Designing a minibinder against GDP-mannose pyrophosphatase

Target, GDP-mannose pyrophosphatase from Lentisphaerota (possibly one domain of it): MKKSRITKRCTLAAGNFVSLELLDYEDEQGQCRKWEAVQRVGAQHAAVIIAQMRQGKEILLIRQYRPALDSYVLEFPAGLIDIGESASECALRELREETGYSGNILKIMPPAASSAGLCGELLTLVLVSIDENKAENQTPKADLQEGENIQSFLVHPDNMDQFIEHRLQAGDILDSRLAAWISRSL

Starting binder, 94 residues: MANYRAHVRYVTRDGTEQDYWIVQRAESLRDAIRDLVRELAEDQGAVRIDIDAREEDDGTWRVRARLRFEDDDEELEIELDIEQSLPDDDDDED

Predicted complex (target, then binder):
Amino acid sequence: MKKSRITKRCTLAAGNFVSLELLDYEDEQGQCRKWEAVQRVGAQHAAVIIAQMRQGKEILLIRQYRPALDSYVLEFPAGLIDIGESASECALRELREETGYSGNILKIMPPAASSAGLCGELLTLVLVSIDENKAENQTPKADLQEGENIQSFLVHPDNMDQFIEHRLQAGDILDSRLAAWISRSL
Amino acid sequence: MANYRAHVRYVTRDGTEQDYWIVQRAESLRDAIRDLVRELAEDQGAVRIDIDAREEDDGTWRVRARLRFEDDDEELEIELDIEQSLPDDDDDED
């Protein structure tokens, strides 16, 4: 059997931020197949930050409105990786911008699919430790852009189930990466 | 505008313990407390709020918010410890 591969790509529709693509590909049996996918204009790679306070052990979460779901979603912080920026640089930049904290990289995961059935976006999960005792972390200075409507939470793992339960009862949706992270604590 | 960091502790009306930190953007400490407590009260369905706030020696503020409900036999107390996590944006204005 041959490896599947893309043979042709056509744009069916384009917006300012995303396009709908029609992908022709050859499957493992050599048959021609078609797949519709979404492609982001510009950056195709993001960092996802799993940050934990070294002493307090709280995990940093965010909550924001997501128009595609018409709902508030609980997530790990994330941001698009800028041109010339590494995933680790992006993670530390996004952490500082949102919270003012300086962190240390613990681990950089291999790039992972965001939603493989829908788009080619890759996410790099970056595990970060924040030392509250460092002088720079005792007076953190966040740099949130005007008009951003993001709430930030620090939640201890021992309190995570109760926190999540309440937010779900209030109608919030969990991001899949957060849901997966929680499931490992069973 | 400044960021305020609050430690929130309470038990919901259905008995679920809540203990987390939240970052709240507001024009002042008073606004941060008011906005946060109002959001929590709306989440719980409260119809009356009584707020008691006191500054501690370390510059943090201890807040107790007592929530009351239409069914008068119920009261919920939320504990908040809140402090500014960033300089007040007013300090940067010319």

The site centres on a target strand, Gln151 to Val155, flanked by the loop around Pro140 and a helical stretch from Asn159 to Ala170. The binder's second strand pairs with that target strand. All structures here are predicted, and each mutation's effect is judged by computation, not measured.

Each mutant is compared with the reference, the best design so far. Mutated residues belong to the binder, and their contact partners to the target.

1. Problem: Gln18Asp, Tyr20Phe and Asp43Ser are combined. Gln18 hydrogen-bonds to the Gln162 backbone and rests on His166, Tyr20 lies against Phe153 and Phe163, and Asp43 forms a salt bridge with Arg167. How does the mutant fare? Solution: It underperforms in silico and cannot be placed reliably on the target. Shortening residue 18 or uncharging residue 43 could remove polar anchors, but the effects cannot be separated.

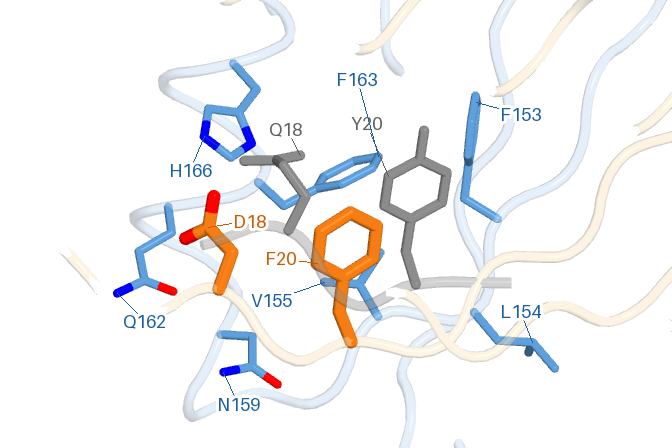
Tyr20Phe and Gln18Asp near target Phe153, Gln162, Phe163 and His166, with old side chains gray, new ones orange and target residues blue. Each close-up shows one of several predicted models, with close polar atoms joined by dashes; the description keeps to bonds found in a majority of the models.

2. Problem: Arg5, on the first strand, grazes Tyr101 and Leu154, while Glu77, on the fifth, has no lasting target contact. What do Arg5Gln and Glu77Ile do? Solution: The mutant comes out behind in the prediction, with an uncertain binding position. Such sparse original contacts do not explain why.

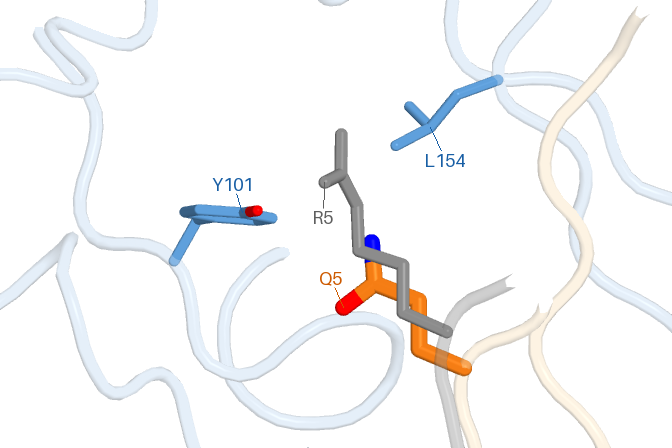
Arg5Gln beside target Tyr101 and Leu154.

3. Problem: Asn3, on the first strand, brushes Ala142, and Gln44, on the first helix, brushes His166. What follows from Asn3His and Gln44Asn? Solution: The mutant outperforms in silico and becomes the reference. His3 settles against Ala142, Asn44 stays marginal, and binder Asp43 gains contact with Ala170. The histidine ring may cover the target loop better, though neither mutation is tested alone.

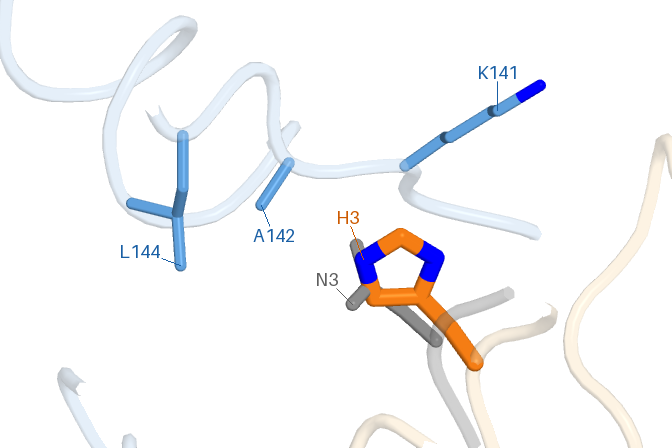
Asn3His beside target Lys141, Ala142 and Leu144.

4. Problem: Loop residue Asp14 skims Gln169, and Tyr20 nestles against Phe153, Val155 and Phe163. How do Asp14Glu and Tyr20Glu perform? Solution: The mutant falls far behind in the prediction, and no dependable complex emerges. Tyr20Glu is the likelier cause, since it replaces an aromatic ring with a charge on a hydrophobic patch.

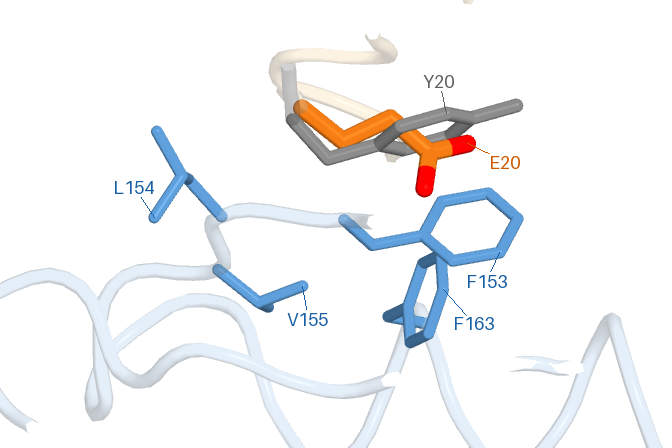
Tyr20Glu, overlaid on the earlier design's pose, with target Phe153, Val155 and Phe163.

5. Problem: Arg5 lightly meets Tyr101 and Leu154, the Asp19 backbone hydrogen-bonds to Asn159, and Asn44 grazes His166. What happens with Arg5Ala, Asp19Asn and Asn44Gln? Solution: This is expected to be a much weaker binder, and its placement is unresolved. Asparagine could make the same backbone bond as aspartate, so the contacts offer no clear explanation.

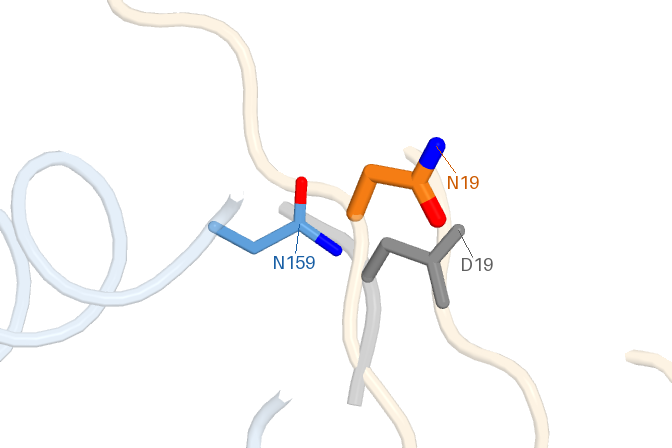
Asp19Asn beside target Asn159.

6. Problem: Glu17, on the second strand, is in faint contact with Gln162, as is loop residue Ser85 with Thr139 and Pro140. What do Glu17Lys and Ser85Asn bring? Solution: The mutant comes out ahead in the prediction and is the new reference. The Lys17 backbone hydrogen-bonds to Gln162. Asn85 leans on Thr139, which binder Leu86 leaves, and hydrogen-bonds to the Pro140 backbone. Its longer amide side chain plausibly reaches the loop better than serine does.

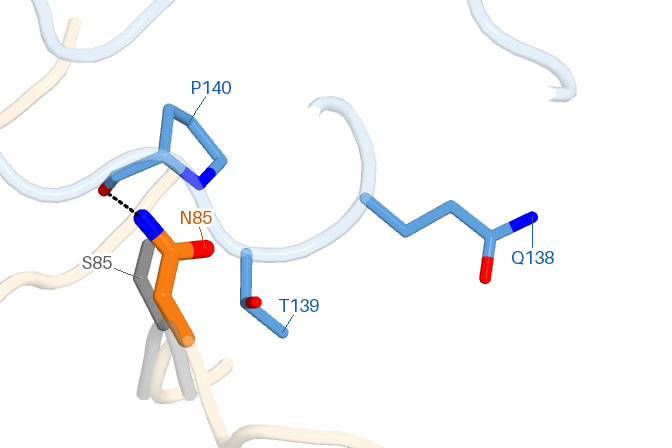
Ser85Asn beside target Gln138, Thr139 and Pro140.

7. Problem: Asp14 skims Gln169, and Asp91 has no regular partner. Glu39, on the first helix, forms a salt bridge with Arg63 and a hydrogen bond with Gln151. How do Asp14Tyr, Glu39Asn and Asp91Leu fare? Solution: The mutant underperforms in silico. Asn39 merely rests on Gln151, perhaps too short to bond, while Tyr14 and Leu91 find no stable partner. The binder shifts, gaining contacts at Thr99 and Tyr101 but losing packing at Lys141, Ser152 and Ala170.

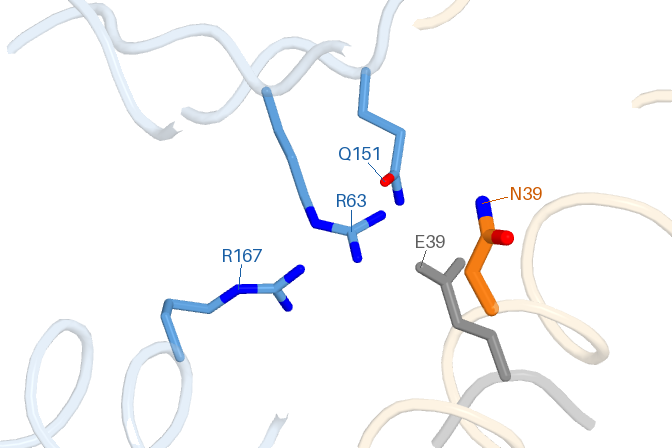
Glu39Asn with target Arg63, Gln151 and Arg167.

8. Problem: On the second strand, Thr16 lies against Gln162, and Val23 sits on Ser152 and pairs with its backbone. What comes of Thr16Ser and Val23Asn? Solution: The mutant is expected to be a stronger binder and takes over as the reference. Asn23 keeps the pairing and adds hydrogen bonds to Tyr101 and Ser152, whose hydroxyl groups suit an amide. That probably outweighs Ser16's lighter contact and the lost bond from binder Asp19 to Asn159.

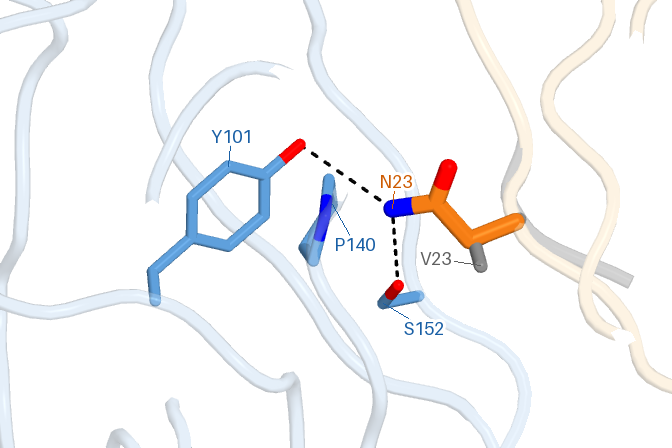
Val23Asn with target Tyr101, Pro140 and Ser152.

9. Problem: His7, on the first strand, makes no lasting contact, and Gln24, on the second, brushes Gln151. What is the effect of His7Arg and Gln24Phe? Solution: The mutant underperforms by a wide margin in silico. Neither new side chain engages the target. Binder Asn85 loses its hydrogen bond to the Pro140 backbone, but His3 gains one there and Asp19 regains Asn159, so the contacts hardly account for the drop.

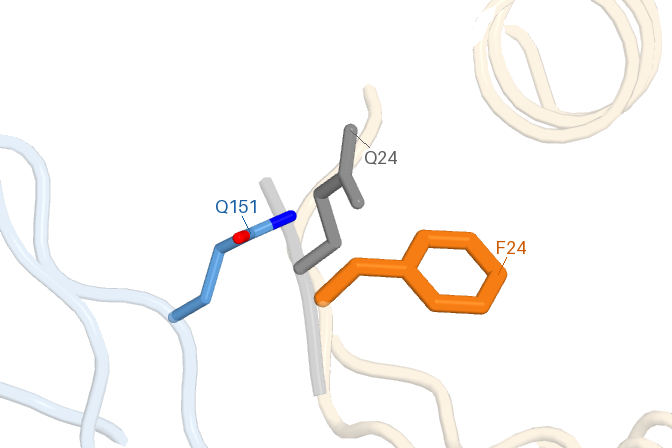
Gln24Phe beside target Gln151.

10. Problem: Arg5 grazes Tyr101, Asn137, Gln138 and Leu154, Arg25 grazes Leu144 and Glu148, and Glu83, on the fifth strand, has no steady partner. What do Arg5Gln, Arg25Gln and Glu83Lys do? Solution: The mutant comes out ahead in the prediction and becomes the reference. Gln5 hydrogen-bonds to Tyr101, Lys83 to the Gln138 backbone, and the binder's Leu86 backbone to Thr139, while Gln25 stays peripheral. Lysine can donate to a backbone carbonyl as glutamate cannot, which may help. Mutant 2 also carries Arg5Gln, so its setback may reflect Glu77Ile or the different background.

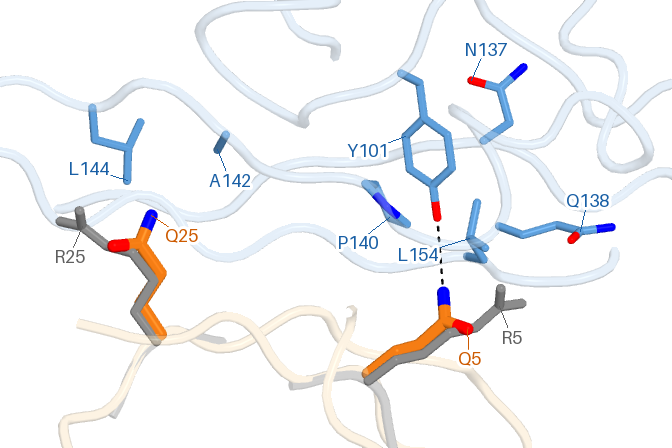
Arg5Gln and Arg25Gln with target Tyr101, Gln138, Ala142, Leu144 and Leu154.

11. Problem: Trp21 pairs with the Leu154 backbone and covers Leu154 and Glu58, while Glu39 bonds to Arg63 and Gln151. Leu80 has no regular contact, and Pro87 skims Lys141. How do Trp21Ile, Glu39Gln, Leu80Met and Pro87Thr perform? Solution: The mutant outperforms in silico and replaces the reference. Ile21 keeps both Leu154 interactions, and its branched shape may favor the strand. Gln39 retains the Gln151 hydrogen bond, suggesting that reach matters more here than the Arg63 salt bridge. Met80 and Thr87 add little contact, and binder Leu86 loses its Thr139 bond. No single mutation can be credited.

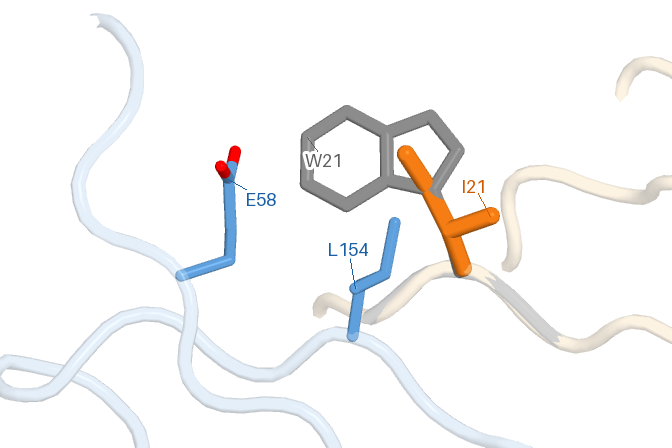
Trp21Ile beside target Glu58 and Leu154.

12. Problem: Asp14 skims Gln169, and Arg68, on the fourth strand, has no lasting partner. What follows from Asp14Glu and Arg68Thr? Solution: The mutant is about level in the prediction, so the reference stays. Neither new residue holds a target contact. This tolerance of Asp14Glu further implicates Tyr20Glu in mutant 4.

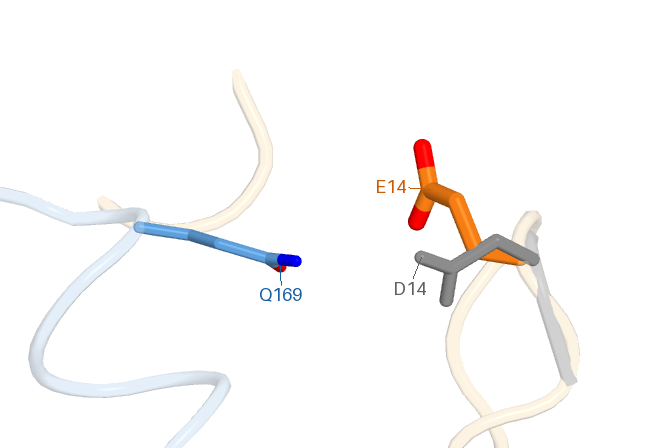
Asp14Glu beside target Gln169.

13. Problem: The Asp19 backbone bonds to Asn159 in the current reference, Ile22 rests on Gln151 and Phe153, Asn23 bonds to Tyr101 and Ser152, and Asn85 holds Thr139 and Pro140. What happens with Asp19Asn, Ile22Gln, Asn23Met and Asn85Asp? Solution: The mutant is expected to be a far weaker binder. Asn19 keeps its bond and the strands stay paired, but Met23 trades side-chain hydrogen bonds for packing, Gln22 retains only Phe153, and Asp85 no longer bonds to Pro140. Binder Gln24 and Lys83 also lose bonds to Gln151 and Gln138. The combined loss of hydrogen bonds is a plausible cause.

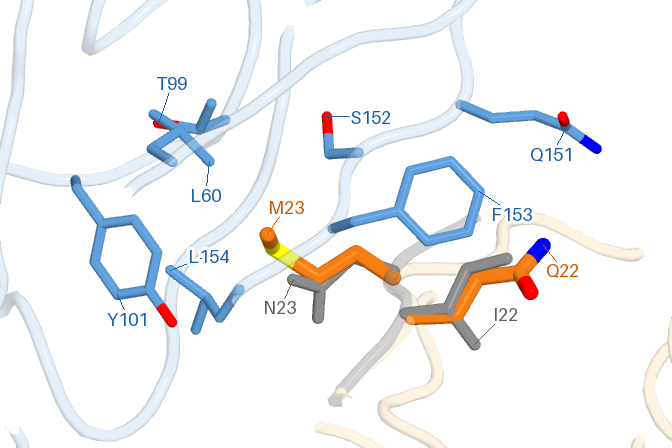
Asn23Met and Ile22Gln with target Tyr101, Gln151, Ser152, Phe153 and Leu154.

14. Problem: Neither Leu29, on the first helix, nor Glu56, on the third strand, regularly touches the target. What do Leu29Met and Glu56Leu do? Solution: The mutant performs about the same in silico and is not kept. Both positions remain outside the interface, which probably explains the tolerance.

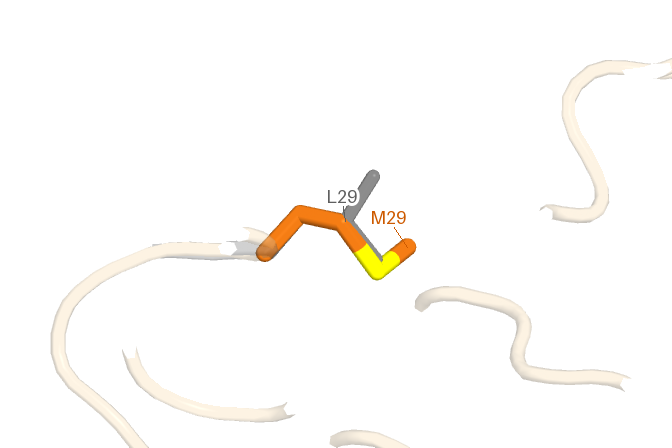
Leu29Met, with no target residue near enough to draw.

15. Problem: Leu29Met is now paired with Asp88Pro, on the second helix, where the old residue also lacks a stable contact. How does this fare? Solution: The prediction is essentially unchanged, as is the reference. Neither new residue engages the target, and even proline, often disruptive in helices, seems tolerated here.

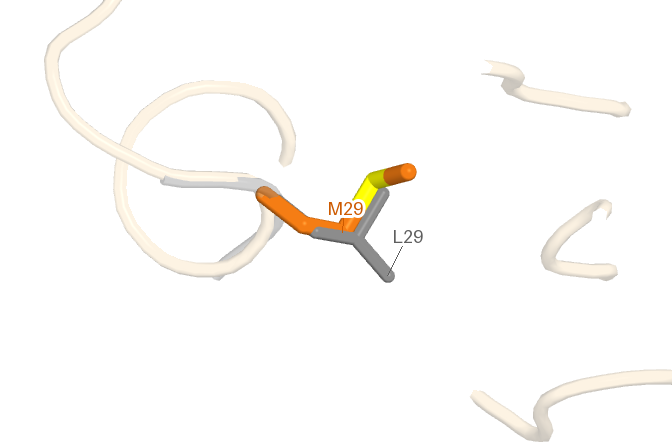
Leu29Met, with no target residue within drawing range.

16. Problem: Tyr10, on the first strand, hydrogen-bonds to His166, and Gln24 hydrogen-bonds to Gln151. What comes of Tyr10Phe and Gln24Phe? Solution: The mutant outperforms in silico and becomes the reference. Phe10 lies against His166, and Phe24 only brushes Gln151. Binder Asn85 gains packing on Pro140, while Gln5 loses its Tyr101 bond. Ring contact with His166 may serve better than the hydroxyl did. Gln24Phe also appears in mutant 9, so His7Arg or the background may explain that result.

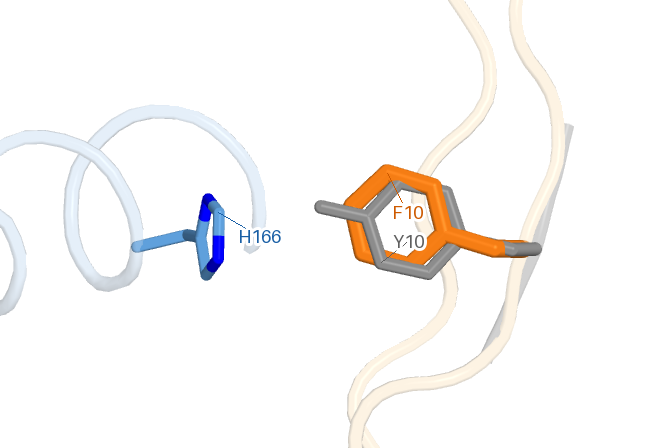
Tyr10Phe beside target His166.

17. Problem: His3 rests on Lys141 and Ala142 and hydrogen-bonds to the Ala142 backbone, while Phe10 lies against His166. How do His3Arg and Phe10Asp perform? Solution: The mutant comes out behind in the prediction and is dropped. Arg3 keeps the hydrogen bond and Lys141 but no longer packs against Ala142. Asp10 leaves His166, and binder Asp19 regains its Asn159 bond. Losing the rings' packing probably costs more than that bond returns.

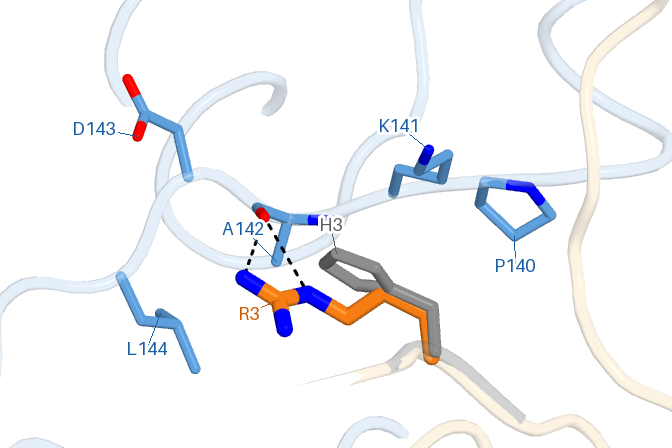
His3Arg beside target Pro140, Lys141, Ala142 and Leu144.

The best design is mutant 16, which accumulates the changes from mutants 3, 6, 8, 10 and 11. It far outperforms the start in silico, and its interface is predicted with confidence.

Final binder: MAHYQAHVRFVTRDGSKQDYIINFQAESLRDAIRDLVRQLAEDNGAVRIDIDAREEDDGTWRVRARLRFEDDDEELEIEMDIKQNLTDDDDDED

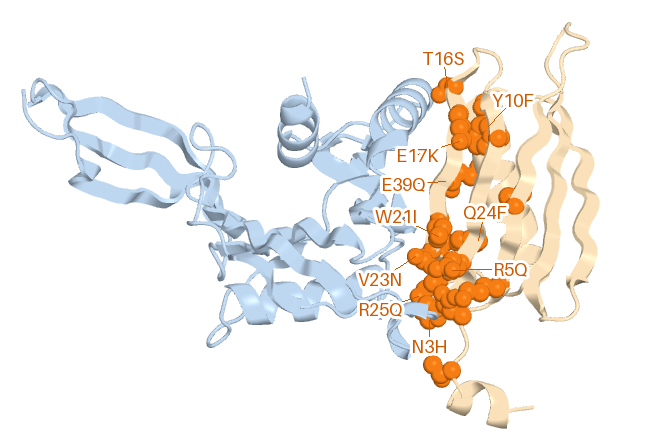
The final complex, with the target pale blue, the binder pale orange and side chains that differ from the start as orange spheres.

For this target, the predictions favor a strand whose backbone pairs with Leu154 and Ser152 through binder positions 21 and 23. They favor an aromatic ring at binder 20 over target Phe153 and Phe163, hydrophobic side chains at 21 and 22, and an amide at 23 for target Tyr101 and Ser152.

At the target helix, the favored design surrounds His166 with binder Phe10, Thr12, Gln18 and Asn44, bonds to Gln162 through residues 16 to 18, and pairs Asp43 with target Arg167. Binder 39 appears to need enough length to hydrogen-bond to target Gln151. At the target loop, binder His3, Lys83 and Asn85 bond to the backbone of Ala142, Gln138 and Pro140, respectively, and binder Asp90 forms a salt bridge with target Lys141.

The predictions disfavor designs with acidic side chains at binder 10, 20 or 85, a shortened side chain at 39, or no side-chain hydrogen bonding at 23. Because every mutant combines several mutations, these preferences remain inferences.